# A nanobody against an acyltransferase, mutation by mutation

The surface covered by this nanobody had two parts: a stretch of loops with hydrophobic side chains and exposed glycine backbone, and a helical patch bearing arginines. It belonged to acyl-[acyl-carrier-protein]--UDP-N-acetylglucosamine O-acyltransferase from Alphaproteobacteria. All structures and binding effects here are model predictions, and experiments might disagree.

Target sequence: MNNIHPTAIIEDGAQLGDNVTVGPYSYVGPQVVLNDGVTLISHVWVGGDTTVGENTEISPFAVIGGKNQDLKDKEKKGKLIIGKNNSIREHATMQPGSPDGGNVTRVGDNGLFMIGTHIAHDCQVGNNVIMSNNATLAGHVKVGDRAIIGGLSAVHQFTRIGAHAMVGGMCGIARDVIPYSLISFNVLEGVNIVGLKRRGFSLETINTLRLAVGEIFNGDGTLSDRVAKVAETYRDCEPVQEIVTFMQTDYKRGFMHPKTAE

Starting nanobody: QVQLQESGGGLVQPGGSLRLSCSASGSVGSILDMGWYRQALGKQRELVANIEFGGTTVYIDSVKGRFTISRDNAKNMVYLQMNSLKPEDTAVYFCNALTIDDDGGIINTEYWGQGTQVTVSS

Computed backbone of the complex, before any changes:
Amino acid sequence: MNNIHPTAIIEDGAQLGDNVTVGPYSYVGPQVVLNDGVTLISHVWVGGDTTVGENTEISPFAVIGGKNQDLKDKEKKGKLIIGKNNSIREHATMQPGSPDGGNVTRVGDNGLFMIGTHIAHDCQVGNNVIMSNNATLAGHVKVGDRAIIGGLSAVHQFTRIGAHAMVGGMCGIARDVIPYSLISFNVLEGVNIVGLKRRGFSLETINTLRLAVGEIFNGDGTLSDRVAKVAETYRDCEPVQEIVTFMQTDYKRGFMHPKTAE
Amino acid sequence: QVQLQESGGGLVQPGGSLRLSCSASGSVGSILDMGWYRQALGKQRELVANIEFGGTTVYIDSVKGRFTISRDNAKNMVYLQMNSLKPEDTAVYFCNALTIDDDGGIINTEYWGQGTQVTVSS
């Protein structure tokens, strides 16, 4: 049984599953799909061609599916697909895709998108992602599973944030962040040890990752040479191979580096 | 600041059960993950179980199927139900919380409880 407040506006064409709550002064546009158990607490605007996955909760003054800000996209026909069990907090904005990016913005499951966060057109955001207050993704950003983006950090367009990475607050991220890494003050500090421990990674695997990352960014040869050597040296360590694959494919930016010792 | 207080430890026979509880106080709205770690005599502290804000759980292999972590966000509690206890589970068990500042996560911080002893012996 759905719980629709009398002040809510649900446009003809909107599709609501079972046990959906639409709180006071909320708007649901005609192309919106709200799957089972979705809650719009109050004063929530959901529009555009937007699908919201099961049990996702959206807090007041969020604007979900509003027109993207890509000035090259004149038709605004893109989609926004949001997965299950997300918490989308006050004033968050998420915008649909554009033709240049394949017309779809995608957000996975089990995420926390804190107050004032922004997900621009054509982002591909994984599962279990945390974006802290006012963290901002520009267009075409990819965020791997279990990444954390600290408050007031901004991610430049076409940048990738690797799985399990931790980006500290107040960063401006203009280079790809490799998986499993910790970024503080716009430099790669090392491996995200605390996050990896709580994800059940063994101390042996964490130490192997630490050694591999060190070898990638230090020593003779080009970065590409060192990545290839690390791939061979640590061929039996799946997380290291994930870093190698990340650094050898699908990049449009350079990579975040450690601070140069001097 | 978050303060964590464990309870529920004690002496139990092999095959027995215990339920650990951990109460969080202070800036509890900033808590993302809660978990249990343990440290046996002469060994390093190791993860036992972690539960994320959204309910996703992680267990180390040696406790899977025997231990269950759960959390009550309304009460700011995390629990560890420990069944089929073995002597190798003997350790000091620590509650752990990972936080983001109330200011929107500029610094992530871990907090630890004082620990509660679990002893499994015949």

Numbering runs sequentially along each chain, not by an antibody scheme. At the start, the binder's CDR3 followed the target's loops past S132, G151, M166, G169 and M170, while CDR2 reached N128 and R146. Binder residues from all three CDRs surrounded the target's R198. Each round mutated the binder and was compared with the reference, the best design up to then.

## The arginine patch and nearby residues

In round 1, the D33F/V58W/A97G/E110T variant was predicted to bind the target worse. In the reference, the binder's D33 and E110 formed salt bridges with the target's R198, V58 lay against R199, and A97 only grazed R198. The variant could not be placed reliably. Losing the acidic partners of R198 was a plausible cause, though the mutations were not separated.

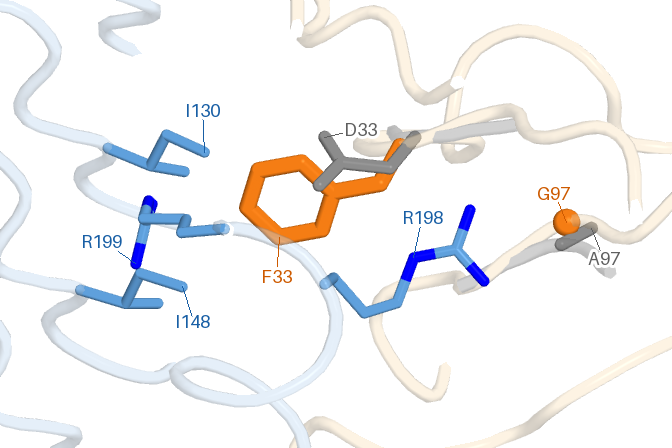
D33F and A97G near target I130, I148, R198 and R199, with old side chains in gray, new ones in orange and target residues in blue. Here and below, any dashes link polar atoms that lie close in one sampled model; the text follows the consensus of the predictions, so the two can differ.

With F53L/A97W/G105S in place in round 2, the modelled binder appeared to fall far short of the reference. F53 had rested on the target's L112, and G105 had made a backbone hydrogen bond to its G151. Again no trustworthy pose emerged. Tryptophan may have been too bulky at 97, but the contacts could not settle this.

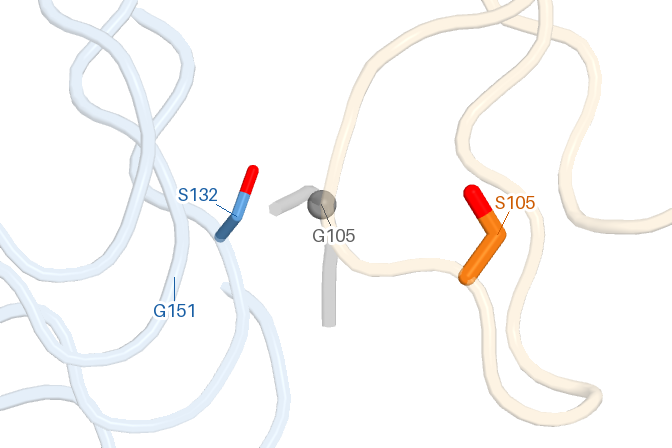
G105S laid onto the earlier design's pose, beside target S132 and G151.

Round 3 tried N50Q, which was predicted to weaken binding greatly. N50, in CDR2, had both pressed against and hydrogen-bonded to the target's R198. Glutamine offers the same amide one methylene farther out, yet the binding geometry became uncertain, suggesting that reach mattered here. The starting design remained the reference.

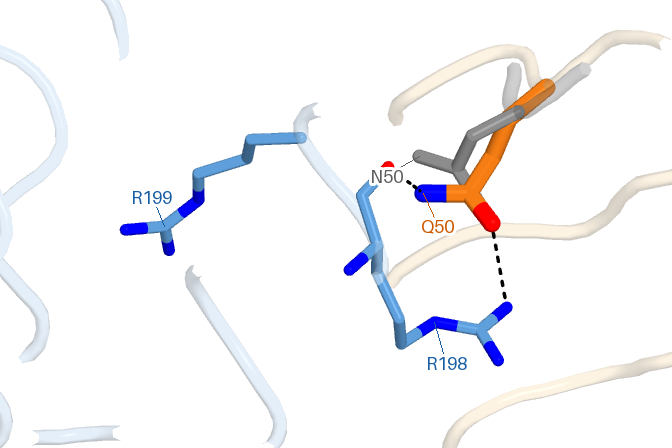
N50Q beside target R198 and R199.

## CDR3 and CDR2 along the target's loops

In the D102P variant of round 4, predicted recognition of the target was better. D102 had only brushed the target's N133, whereas proline packed against it and formed a backbone hydrogen bond with it. The neighboring D103 also bonded to N133. Proline restricts the backbone and may have held CDR3 in a suitable shape, outweighing contacts lost by T56, I100 and G105. D102P was carried forward.

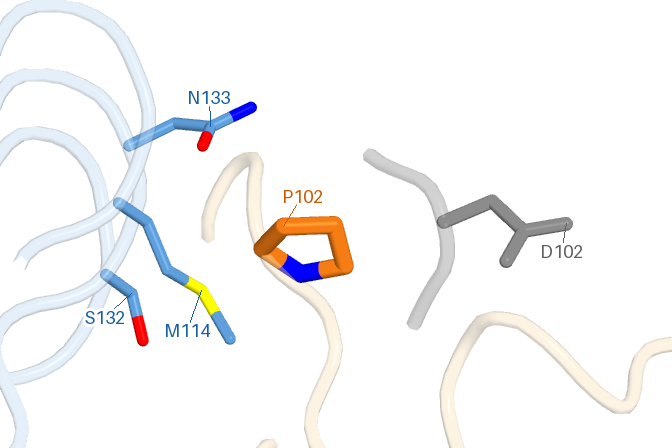
D102P near target M114, S132 and N133, with the old binder laid onto the new pose.

Round 5, I107P, registered no real change from the reference in predicted binding. Proline kept isoleucine's contacts with the target's M166 and G168 and added I148, while the binder's G105 gained a backbone bond to G169. These additions brought no clear benefit, and I107 stayed.

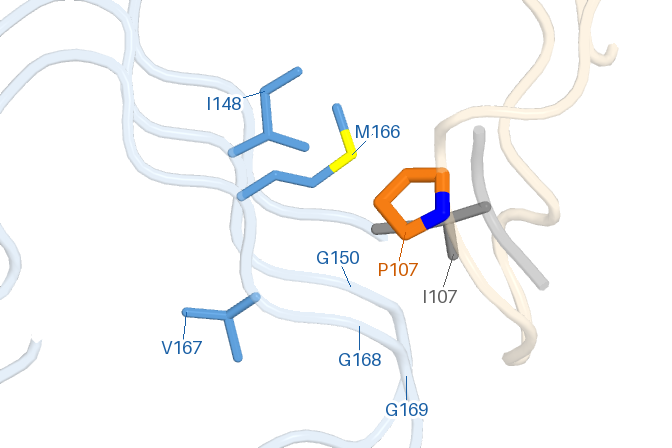
I107P near target I148, G150, M166 and G168.

For T56D/D103I/G105I in round 6, the computed outcome was improved engagement. T56 had by then only skirted the target's N128 and R146, but aspartate hydrogen-bonded to the first and formed a salt bridge with the second. I103 traded a hydrogen bond with N133 for packing. I105 covered M170 and F185 and bonded to the G169 backbone, where glycine had made only glancing contact. Charge pairing and hydrophobic burial could both have helped, and all three mutations entered the reference.

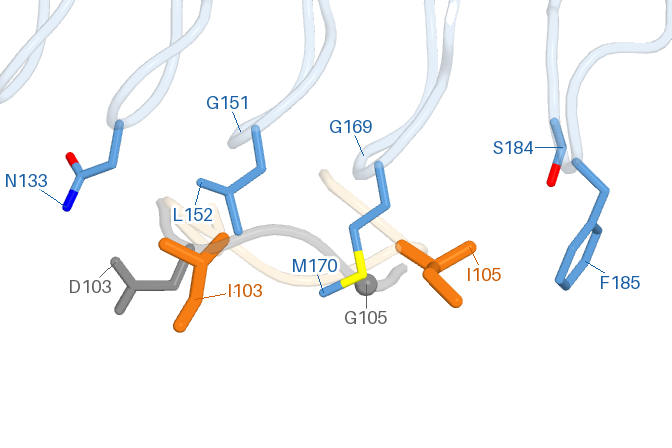
G105I and D103I near target N133, L152, G169, M170 and F185.

The D56E/V58Y/I105T variant of round 7 was expected to bind worse and was set aside. The longer E56 kept the salt bridge to the target's R146 but lost N128, while Y58 extended from R199 to G200. The smaller, polar T105 still touched M170 but gave up F185 and the G169 backbone bond. These losses may have outweighed a new hydrogen bond from the framework's Y37 to R198.

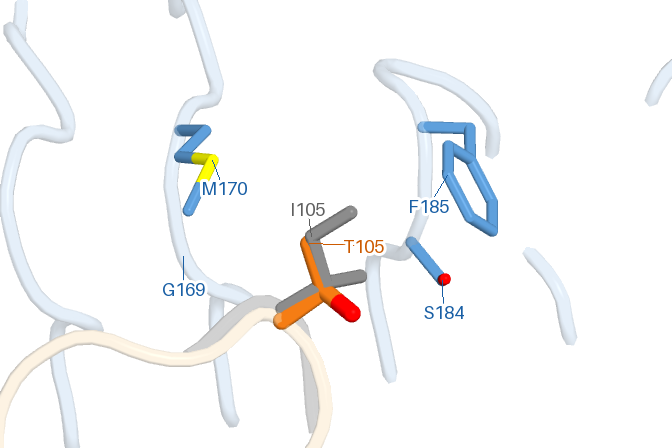
I105T near target G169, M170 and F185.

With V58Y/L98Y/I103L in round 8, the binder was predicted to underperform the reference. Y58 added a hydrogen bond to the target's R146, Y98 reached V194 as well as R198, and L103 shifted from N133 to L152. However, the unmutated I105 lost its hold on G169 and F185, although G104 picked up a G169 bond. New contacts seemed to come at a cost elsewhere in the loop, and the set was dropped.

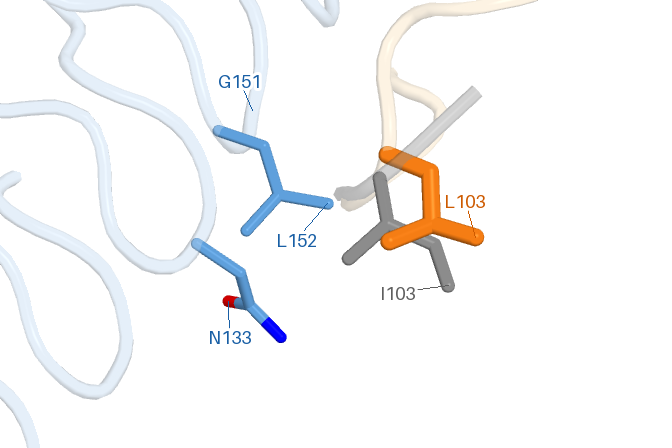
I103L near target N133, G151 and L152.

## Across the CDRs, from M114 to the helical patch

N108L, in round 9, left predicted binding essentially as it was. Like asparagine, leucine lay on the target's M166, and it also reached V194. The binder's E52 and E110 gained salt bridges to R199 and K197, but E52 lost N128, I105 lost M170 and L47 lost R198. The exchange apparently balanced out, so the reference was unchanged.

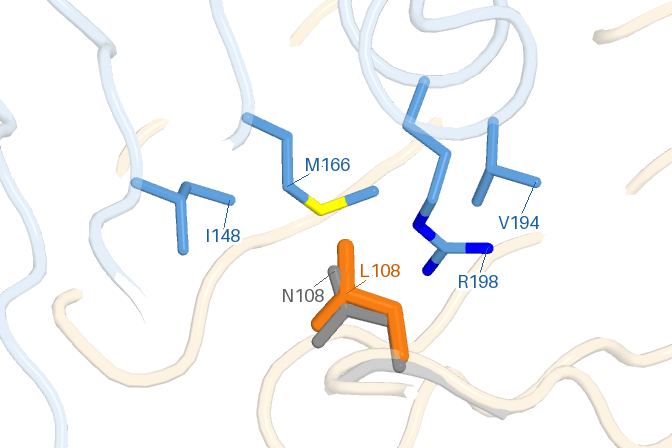
N108L near target I148, M166, V194 and R198.

In round 10's L32I/F53N/L98G/P102G variant, modelled recognition was poorer. I32 still met the target's I130, N53 only grazed L112, and G98 gave up leucine's packing on R198. G102 retained the backbone bond to N133 but lacked proline's packing there and on M114, and I105 again slipped from G169 and F185. A more flexible CDR3 was one possible explanation. The set was not kept.

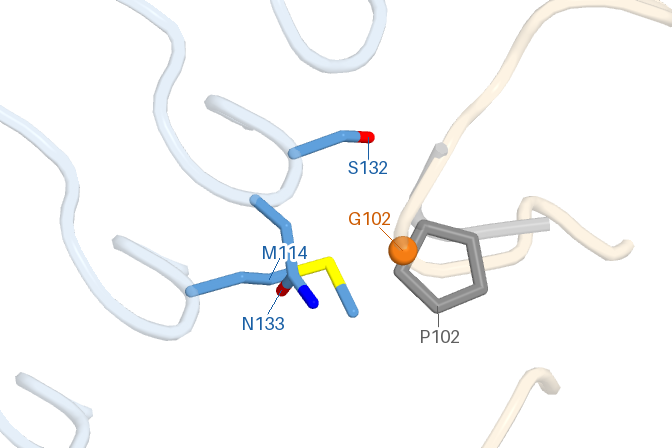
P102G near target M114, S132 and N133.

Round 11, S30N, came out level with the reference in predicted binding. Neither residue made lasting contact with the target from this CDR1 position, which probably explained the indifference. Serine was retained.

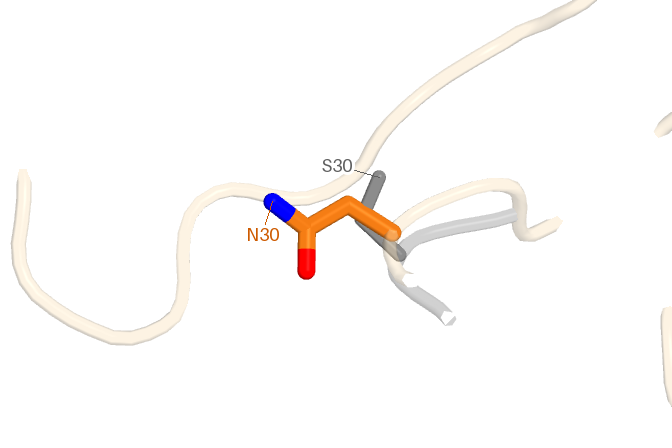
S30N, with no target residue close enough to be drawn.

The predicted outcome of L98G/I107P/N108L/T109V in round 12 was an improvement. G98 largely withdrew from the target's R198, while L108 reached it and stayed on M166. P107 preserved isoleucine's contacts, and position 109 remained out of steady contact. Elsewhere, the binder's I100 gained I130, I106 gained L182 and G104 bonded to G169, though D56 lost N128 and L47 lost R198. I107P and N108L had each been neutral alone on earlier references, and L98G had been in a losing set, so no single mutation could be credited. All four were carried forward.

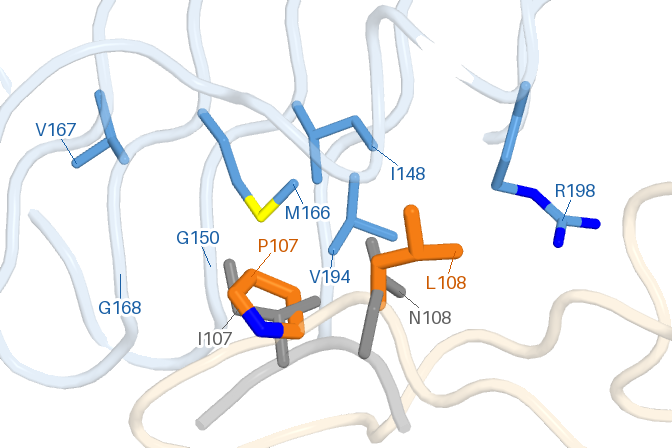
I107P and N108L near target I148, G150, M166, G168 and R198.

In round 13, the L32K/V58I/P102A/L108T variant bound worse in the prediction and was discarded. K32 still touched the target's I130 but brought positive charge near R198 and R199, where repulsion was likely. I58 stayed on R199. A102 held N133 but lost M114, and T108 held M166 but lost R198, so thinner packing may also have contributed.

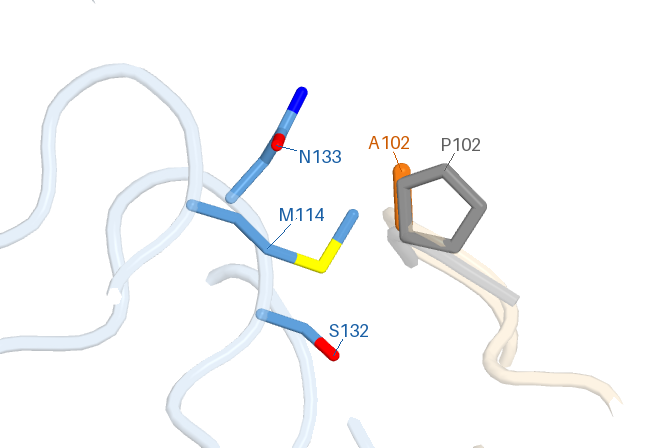
P102A near target M114, S132 and N133.

With F53N/D101R in round 14, the binder was predicted to outbind the reference. Position 53 had no stable target contact before or after. D101 had only brushed the target's S132, whereas R101 hydrogen-bonded to it through its own backbone, with no new salt bridge. The binder's N50 gained a bond to the R198 backbone and I103 reached M170, while P107 lost G168 and L108 lost R198. Any benefit from the new side chains seemed indirect. Both mutations were kept.

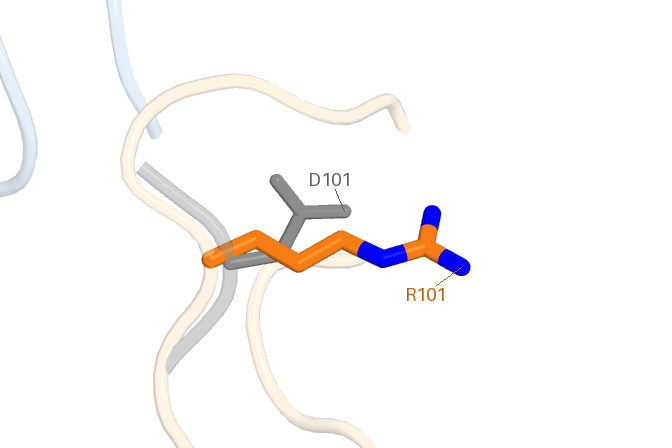
D101R, with no target residue close enough to be drawn.

In round 15, D33E/E52M/P102S/P107R sharply weakened predicted binding. E33 formed salt bridges with the target's R198 and R199, but M52 gave up the one to R146 and lay on R199 instead. S102 lost M114 and the N133 backbone bond. R107 made only glancing contacts where proline had nestled against I148, G150 and M166, a largely nonpolar site that probably suited a long, charged side chain poorly. The reference stood.

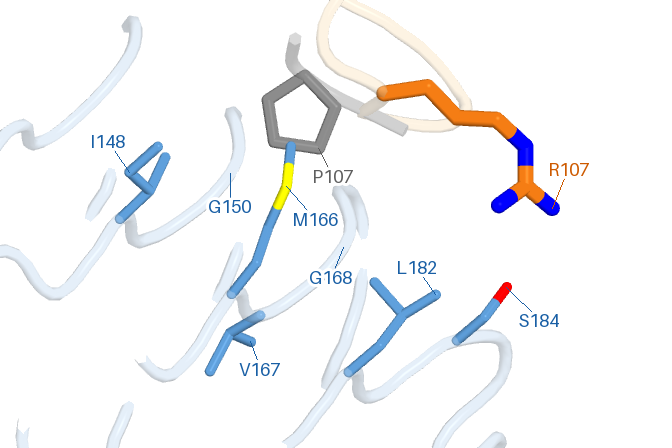
P107R near target I148, G150, M166, L182 and S184.

## The interface as a whole

The best design was that of round 14, carrying F53N/T56D/L98G/D101R/D102P/D103I/G105I/I107P/N108L/T109V. It was predicted to bind far better than the start, and its interface was modelled with confidence.

Its sequence: QVQLQESGGGLVQPGGSLRLSCSASGSVGSILDMGWYRQALGKQRELVANIENGGDTVYIDSVKGRFTISRDNAKNMVYLQMNSLKPEDTAVYFCNAGTIRPIGIIPLVEYWGQGTQVTVSS

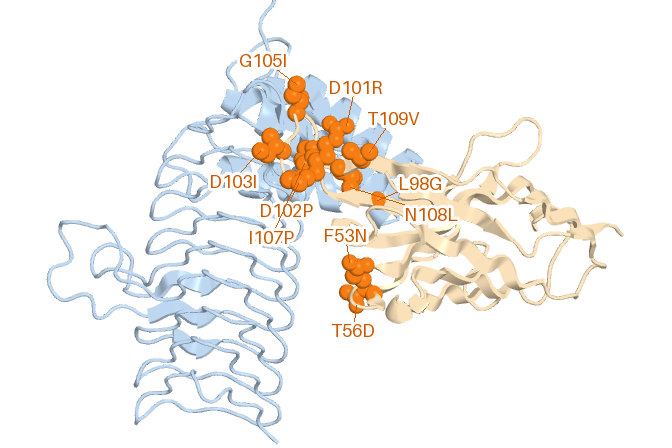
The final complex, with the target in pale blue, the binder in pale orange and the side chains that differ from the start as orange spheres.

The predictions favored acidic and polar partners for the target's arginines: the binder's D33, E110, N50 and N96 around R198, and E52 against R146. Along the loops, they favored a largely hydrophobic CDR3, with I100 on M114 and I130, I103 on L152 and M170, I105 on F185, I106 on L182, and P107 and L108 on M166. Backbone hydrogen bonds to S132, N133 and G169 accompanied this packing. Proline at 102 had the clearest support, since it improved predicted binding alone and every set that replaced it fared worse.

The clearest change to avoid was lengthening N50 to glutamine. Combined mutations also argued, less directly, against removing the acids that met R198 and R146, placing positive charge at 32 or 107, enlarging V58, or making 105 small and polar.